Researcher: The target is ribosome hibernation promoting factor from Candidatus Marinimicrobia: MFTGRHIPGPVDRINPITRTEATMRVEITARHLNVSDKMKQYVQDELNRLTKVFERIIDIHVIIEDAEAGQVKTELIVNVPGKTLTVEEKSRELTKAIDQVVGKMVRQLKKYKDKFKE

The starting design is a 73-residue minibinder: NENEPISPADRRIVERVKRAAFRIQDRLGLASEEGFQLALRLAYDAAKAYEGQARTQLLQLMVEIEDRRLEAQ

Computed backbone of the complex, before any changes:
Amino acid sequence: MFTGRHIPGPVDRINPITRTEATMRVEITARHLNVSDKMKQYVQDELNRLTKVFERIIDIHVIIEDAEAGQVKTELIVNVPGKTLTVEEKSRELTKAIDQVVGKMVRQLKKYKDKFKE
Amino acid sequence: NENEPISPADRRIVERVKRAAFRIQDRLGLASEEGFQLALRLAYDAAKAYEGQARTQLLQLMVEIEDRRLEAQ
Repeated sequence: MFTGRHIPGPVDRINPITRTEATMRVEITARHLNVSDKMKQYVQDELNRLTKVFERIIDIHVIIEDAEAGQVKTELIVNVPGKTLTVEEKSRELTKAIDQVVGKMVRQLKKYKDKFKE
Repeated sequence: NENEPISPADRRIVERVKRAAFRIQDRLGLASEEGFQLALRLAYDAAKAYEGQARTQLLQLMVEIEDRRLEAQ
């Protein structure tokens, strides 16, 4: 067993689906907000777009928090072999912020995929 | 964790805004873009006007308004 149980991030452990732990891990952290199961499903559905673009994603961390002026900030952190990719967006609509960060990350993964095999 | 007490006065305001926002969605239809935007605007304007636990709960209401639209789609 790998014993290096260092937890580098500030996020509490969430016990996700065991099968995804072998190829990809997804963690959703909401700060000062509660995210419903319906909204978590929306996030998971959008994240499927990332795995279609790049199959070797190690883990994904979605951070949702309140921002000033009644907005919600969504940060999407994707770890792949050799790099960590990060994007963020703010919106009054959480679903829109999610759509935007996923779209941005799709574009970054495509560029990394091309450069990775250069 | 974010279930900390809210003052009775602030709770009354949050509940009033919530009832008004949900009434808009119900009247215009949960799938209505106009209803969604009006309800969201009401909660958003309230969230800008309050701080502390009231603001937190009004931001939570904005997410709830989105949840209701998602369930209708």

Where do they meet?

Modeller: Every structure and outcome here is a computed prediction, not an experimental measurement. The binder uses its second and third helices. Helix 2 lies against the target's loop residues A69, G70, R92 and E93. Helix 3 runs from target D66 and N34, past L94 and T95, to a helical patch formed by K38, M39 and Y42. Each mutant is compared with the working design, meaning the best so far.

Researcher: What does R55L do to the starting binder?

Modeller: It scores far below the start. Binder R55, in helix 3, only grazes target A67 through G70, yet with leucine the model cannot place the binder reliably. Arginine's charge may suit this acidic neighborhood, though such faint contacts hardly explain so large a loss.

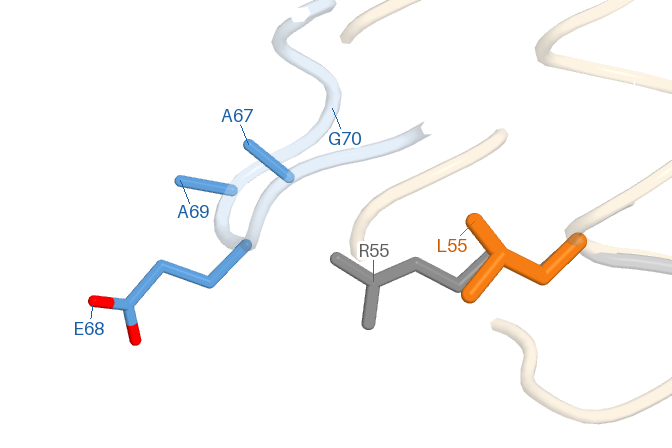
R55L overlaid on the earlier pose near target A67 to G70, with the old side chain gray, the new one orange and target residues blue. Here and below, any dashes link polar atoms that lie close in one sampled model; some don't hold up in repeat predictions, and the text doesn't count them.

Researcher: And K48R, in helix 2?

Modeller: It comes out about level in the prediction, so the start remains the working design. Either long, positive side chain rests against target A69. Binder R69 gains a hydrogen bond to target T95, without evident benefit.

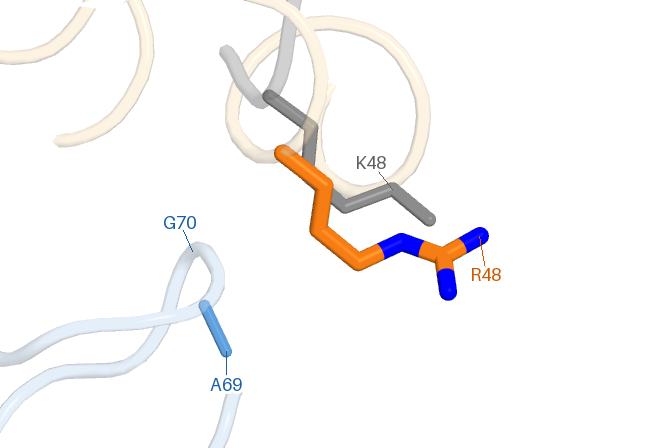
K48R beside target A69 and G70.

Researcher: How does L70Q fare?

Modeller: It is strongly disfavored by the calculation. Binder L70, late in helix 3, nestles against target K38, M39 and Y42, while glutamine leaves no dependable complex. A polar amide is probably a poor substitute on this largely greasy patch.

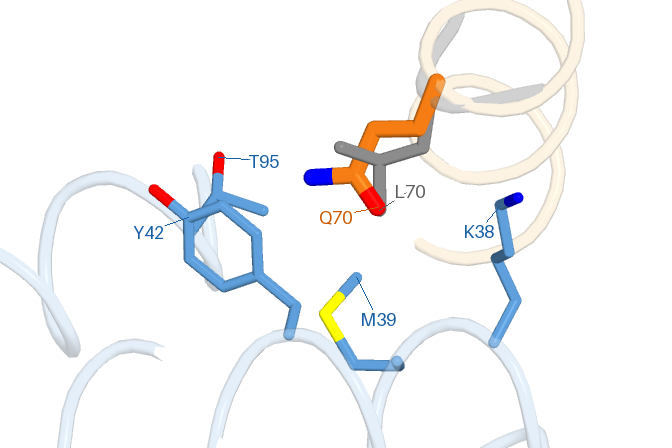
L70Q overlaid on the earlier pose, with target K38, M39, Y42 and T95.

Researcher: What about L70E?

Modeller: That mutant is far less likely to bind, by the model, and its placement is uncertain. Glutamate could in principle pair with target K38, but both polar replacements suggest that leucine's hydrophobic contact matters more.

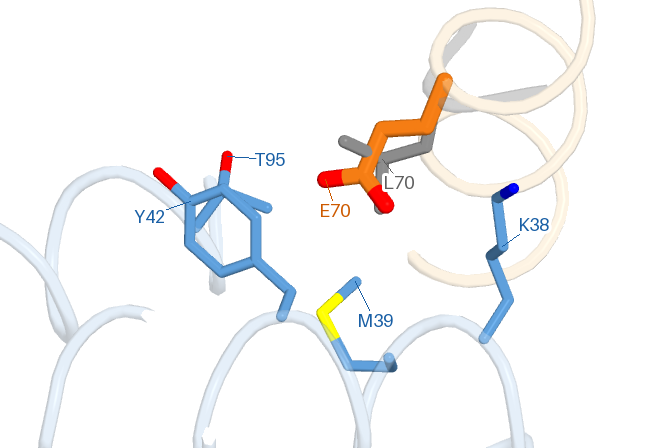
L70E superimposed on the earlier pose near target K38, M39, Y42 and T95.

Researcher: What happens with Y44E?

Modeller: It is predicted to impair binding severely. Binder Y44, in helix 2, lies against target G70 and R92, and glutamate yields no trustworthy arrangement. The broad ring likely provides a surface that a carboxylate cannot replace, even beside an arginine.

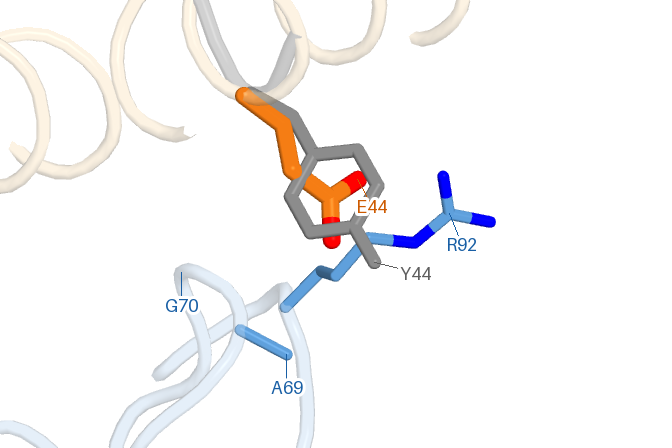
Y44E laid over the earlier pose, with target A69, G70 and R92.

Researcher: And M62Q, in helix 3?

Modeller: It comes out ahead in the prediction and becomes the working design. Methionine simply leans on target R92, whereas glutamine hydrogen-bonds to the backbone of both G70 and R92, plausibly anchoring the binder across those loops. The bond from binder R69 to target T95 also appears, but it brings no clear gain with K48R, so the bridge is the likelier cause.

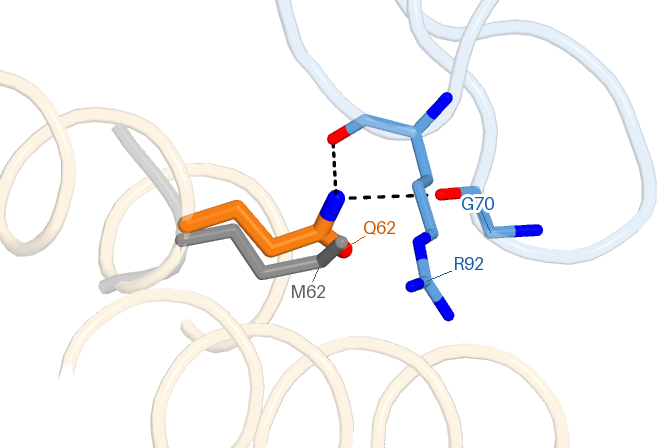
M62Q with target G70 and R92.

Researcher: With Q62 in place, what does K48R/E66Q do?

Modeller: The pair scores far below the working design and cannot be positioned with confidence. Binder R48 replaces the lysine at target A69. Binder E66, in helix 3, touches target M39, E93 and L94, and hydrogen-bonds to the L94 and T95 backbone and the T95 side chain. A carboxylate may suit that helix start better than an amide, despite target E93's nearby negative charge, but E66Q is not tested alone.

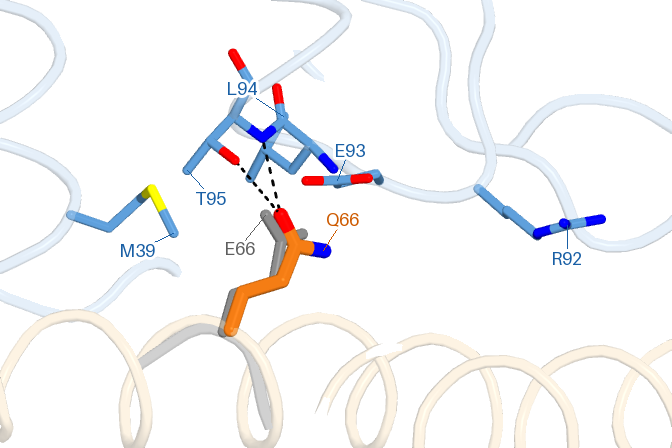
E66Q among target M39, R92, E93, L94 and T95.

Researcher: What about D67E?

Modeller: The calculation strongly disfavors it. Binder D67, in helix 3, hydrogen-bonds to target S36, and with glutamate no reliable complex emerges. The charge is unchanged and the side chain just one carbon longer, so the contacts offer little explanation.

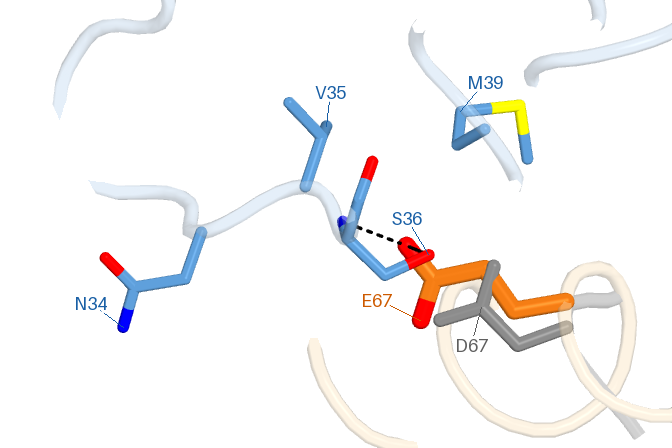
D67E near target N34, V35, S36 and M39.

Researcher: How does R55L behave on the M62Q background?

Modeller: It again comes out far behind in the prediction. Here binder R55 forms a salt bridge with target D66 and a hydrogen bond to the target's A67 backbone. Leucine's side chain can make neither, which may be why the binder's position becomes uncertain.

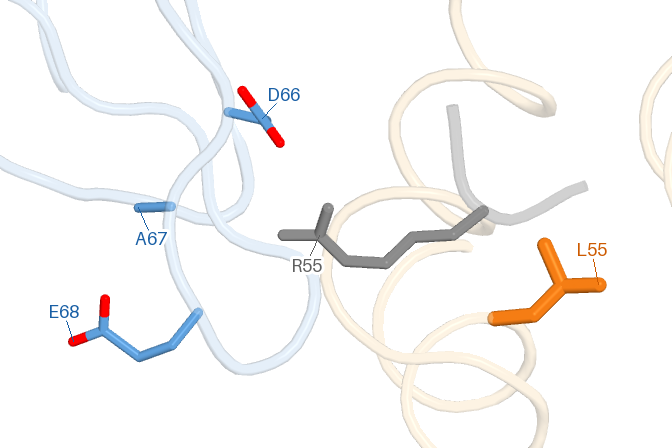
R55L overlaid on the earlier pose beside target D66, A67 and E68.

Researcher: And K48R/D67E?

Modeller: Together they are predicted to improve binding greatly, and both join M62Q in the working design. Binder E67 keeps the hydrogen bond to target S36, also bonds to its backbone, and fits against V35, S36 and M39, presumably through its longer reach. Binder R48 still rests on target A69. Elsewhere, binder L59 gains contact with target Q71, and binder R69 loses its bond to target T95. Neither mutation helps in its earlier solo test, and the contacts do not reveal why they help together.

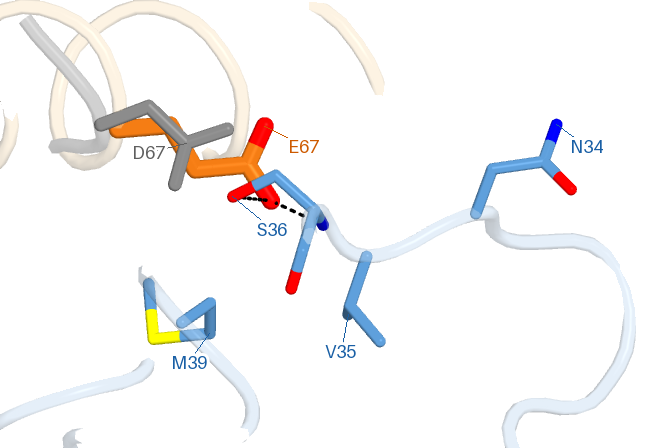
D67E in the K48R/D67E mutant, with target N34, V35, S36 and M39.

Researcher: What comes of L40Y/Q73L?

Modeller: By the model, this mutant is much less likely to bind. Binder L40, in helix 2, touches target E93, while tyrosine touches R92 as well and hydrogen-bonds to the backbone of both. At the binder's tail, Q73 brushes target K38, but leucine finds no lasting partner. Binder T56 and L59 lose contact with target H32 and Q71, respectively. Local gains may come at the expense of helix 3's fit, though neither mutation can be blamed alone.

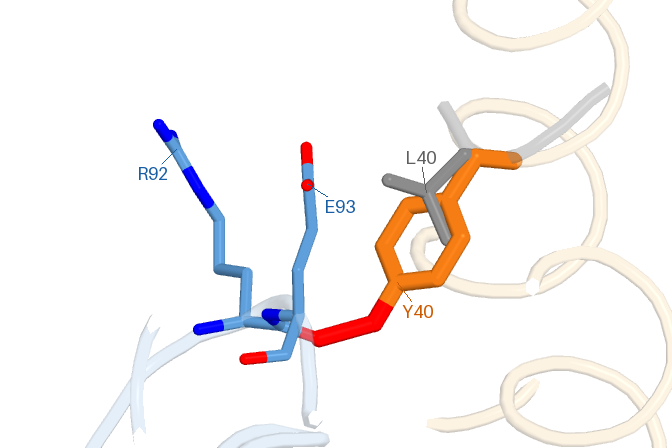
L40Y beside target R92 and E93.

Researcher: What does L61V do?

Modeller: It scores above the working design and is carried forward. Neither residue at this helix 3 position makes sustained contact with the target, but binder T56 gains a hydrogen bond to target D66. The effect is presumably indirect, perhaps through the smaller side chain adjusting how the helix sits.

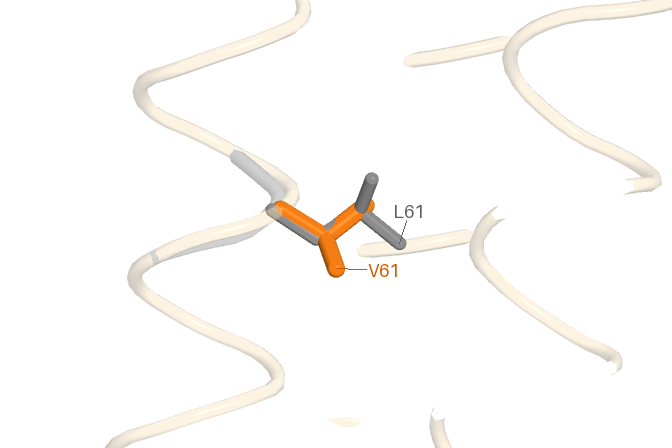
L61V, with no target residue close enough to draw.

Researcher: And R41Q/R55M?

Modeller: The pair falls far behind in the prediction. Glutamine removes binder R41's positive charge from beside target R92 but makes no persistent contact. Binder R55 lies against target E68, whereas methionine meets A69, G70 and R92. The binder shifts: its N3 and E4 bond to the target's A30 backbone, its F36 and L40 leave target E93, and its Y44 leaves target G70. Losing R55 is a plausible cause, given R55L, but R41Q may contribute.

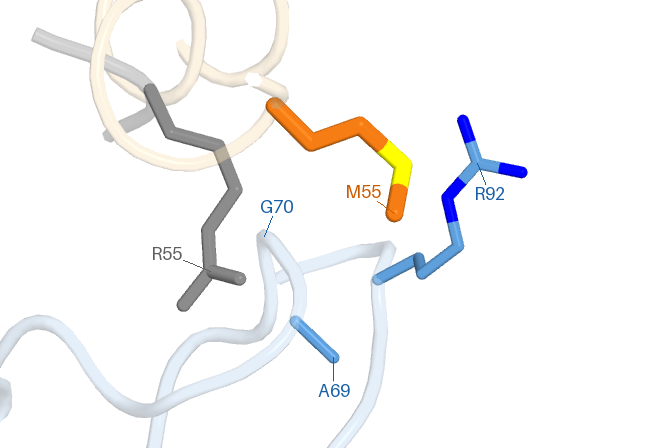
R55M near target A69, G70 and R92, with the old binder laid onto the new pose.

Researcher: How about Y44F/L59A?

Modeller: It is heavily disfavored by the calculation, with no dependable placement. Phenylalanine keeps the ring that meets target G70 and R92 but drops the hydroxyl. Alanine removes most of binder L59, which sits against target D66, G70 and Q71. That could leave a gap under helix 3, although the two effects cannot be separated.

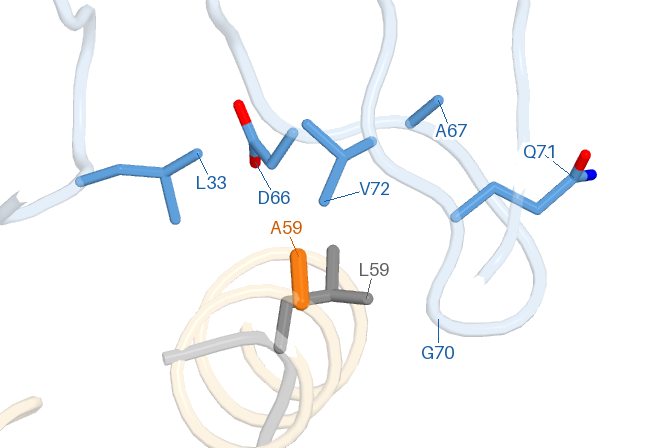
L59A with target L33, D66, A67, G70, Q71 and V72.

Researcher: What happens with E67V/L70E?

Modeller: It is predicted to impair binding sharply, and the arrangement is unresolved. Valine cannot reproduce binder E67's hydrogen bonds to target S36, and glutamate puts charge where binder L70 meets target K38, M39 and Y42. L70E already fares badly alone on the starting design, so valine's own cost is unknown.

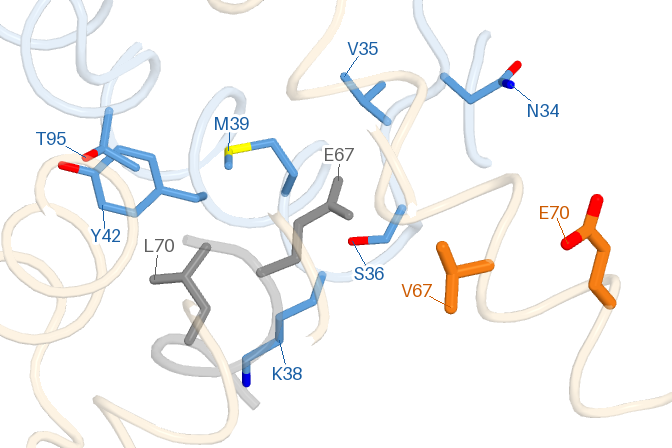
E67V/L70E overlaid on the earlier pose, with target residues including S36, K38, M39 and Y42.

Researcher: And L59Y/E71T?

Modeller: That mutant scores far below the working design, and the model settles on no reliable complex. Tyrosine may be too bulky for binder L59's place against target D66, G70 and Q71. Threonine shortens and neutralizes binder E71, which touches target K38 from helix 3. Either change could be responsible.

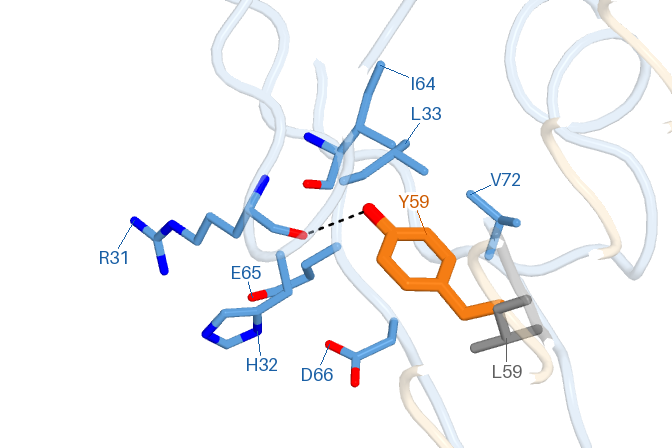
L59Y near target residues including H32, L33, D66 and V72.

Researcher: Which design is best overall?

Modeller: The one carrying K48R/L61V/M62Q/D67E, which comes out far ahead of the start and has a confidently predicted interface. Its sequence is: NENEPISPADRRIVERVKRAAFRIQDRLGLASEEGFQLALRLAYDAARAYEGQARTQLLQVQVEIEERRLEAQ

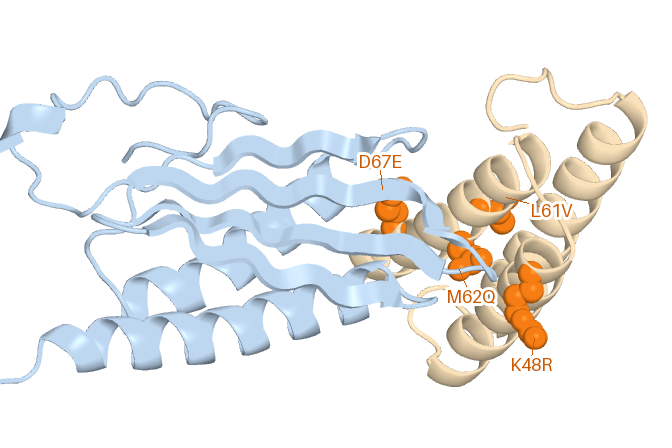
The whole final complex, with the target pale blue, the binder pale orange and side chains that differ from the start as orange spheres.

Researcher: What does this target want from a binder?

Modeller: The predictions favor polar side chains on helix 3 that reach the target's backbone: glutamine at binder position 62 for target G70 and R92, glutamate at 66 for target L94 and T95, and glutamate at 67 for target S36. That last choice is favored only alongside binder R48.

Around these bonds, they favor close nonpolar contact, with binder L70 on the target's K38, M39 and Y42 patch and binder Y44 against target G70 and R92. Leucines at binder positions 40 and 59 also look worth keeping, though that evidence comes from paired mutations. Arginine suits binder position 55, near target D66 and E68, and valine at binder position 61 seems to help from outside the interface.

The calculation argues against polar replacements for binder L70, glutamate in place of its Y44, and hydrophobic replacements for its R55. It also cautions against adding a local bond or relieving a charge repulsion when contacts elsewhere along the helices are lost in the process.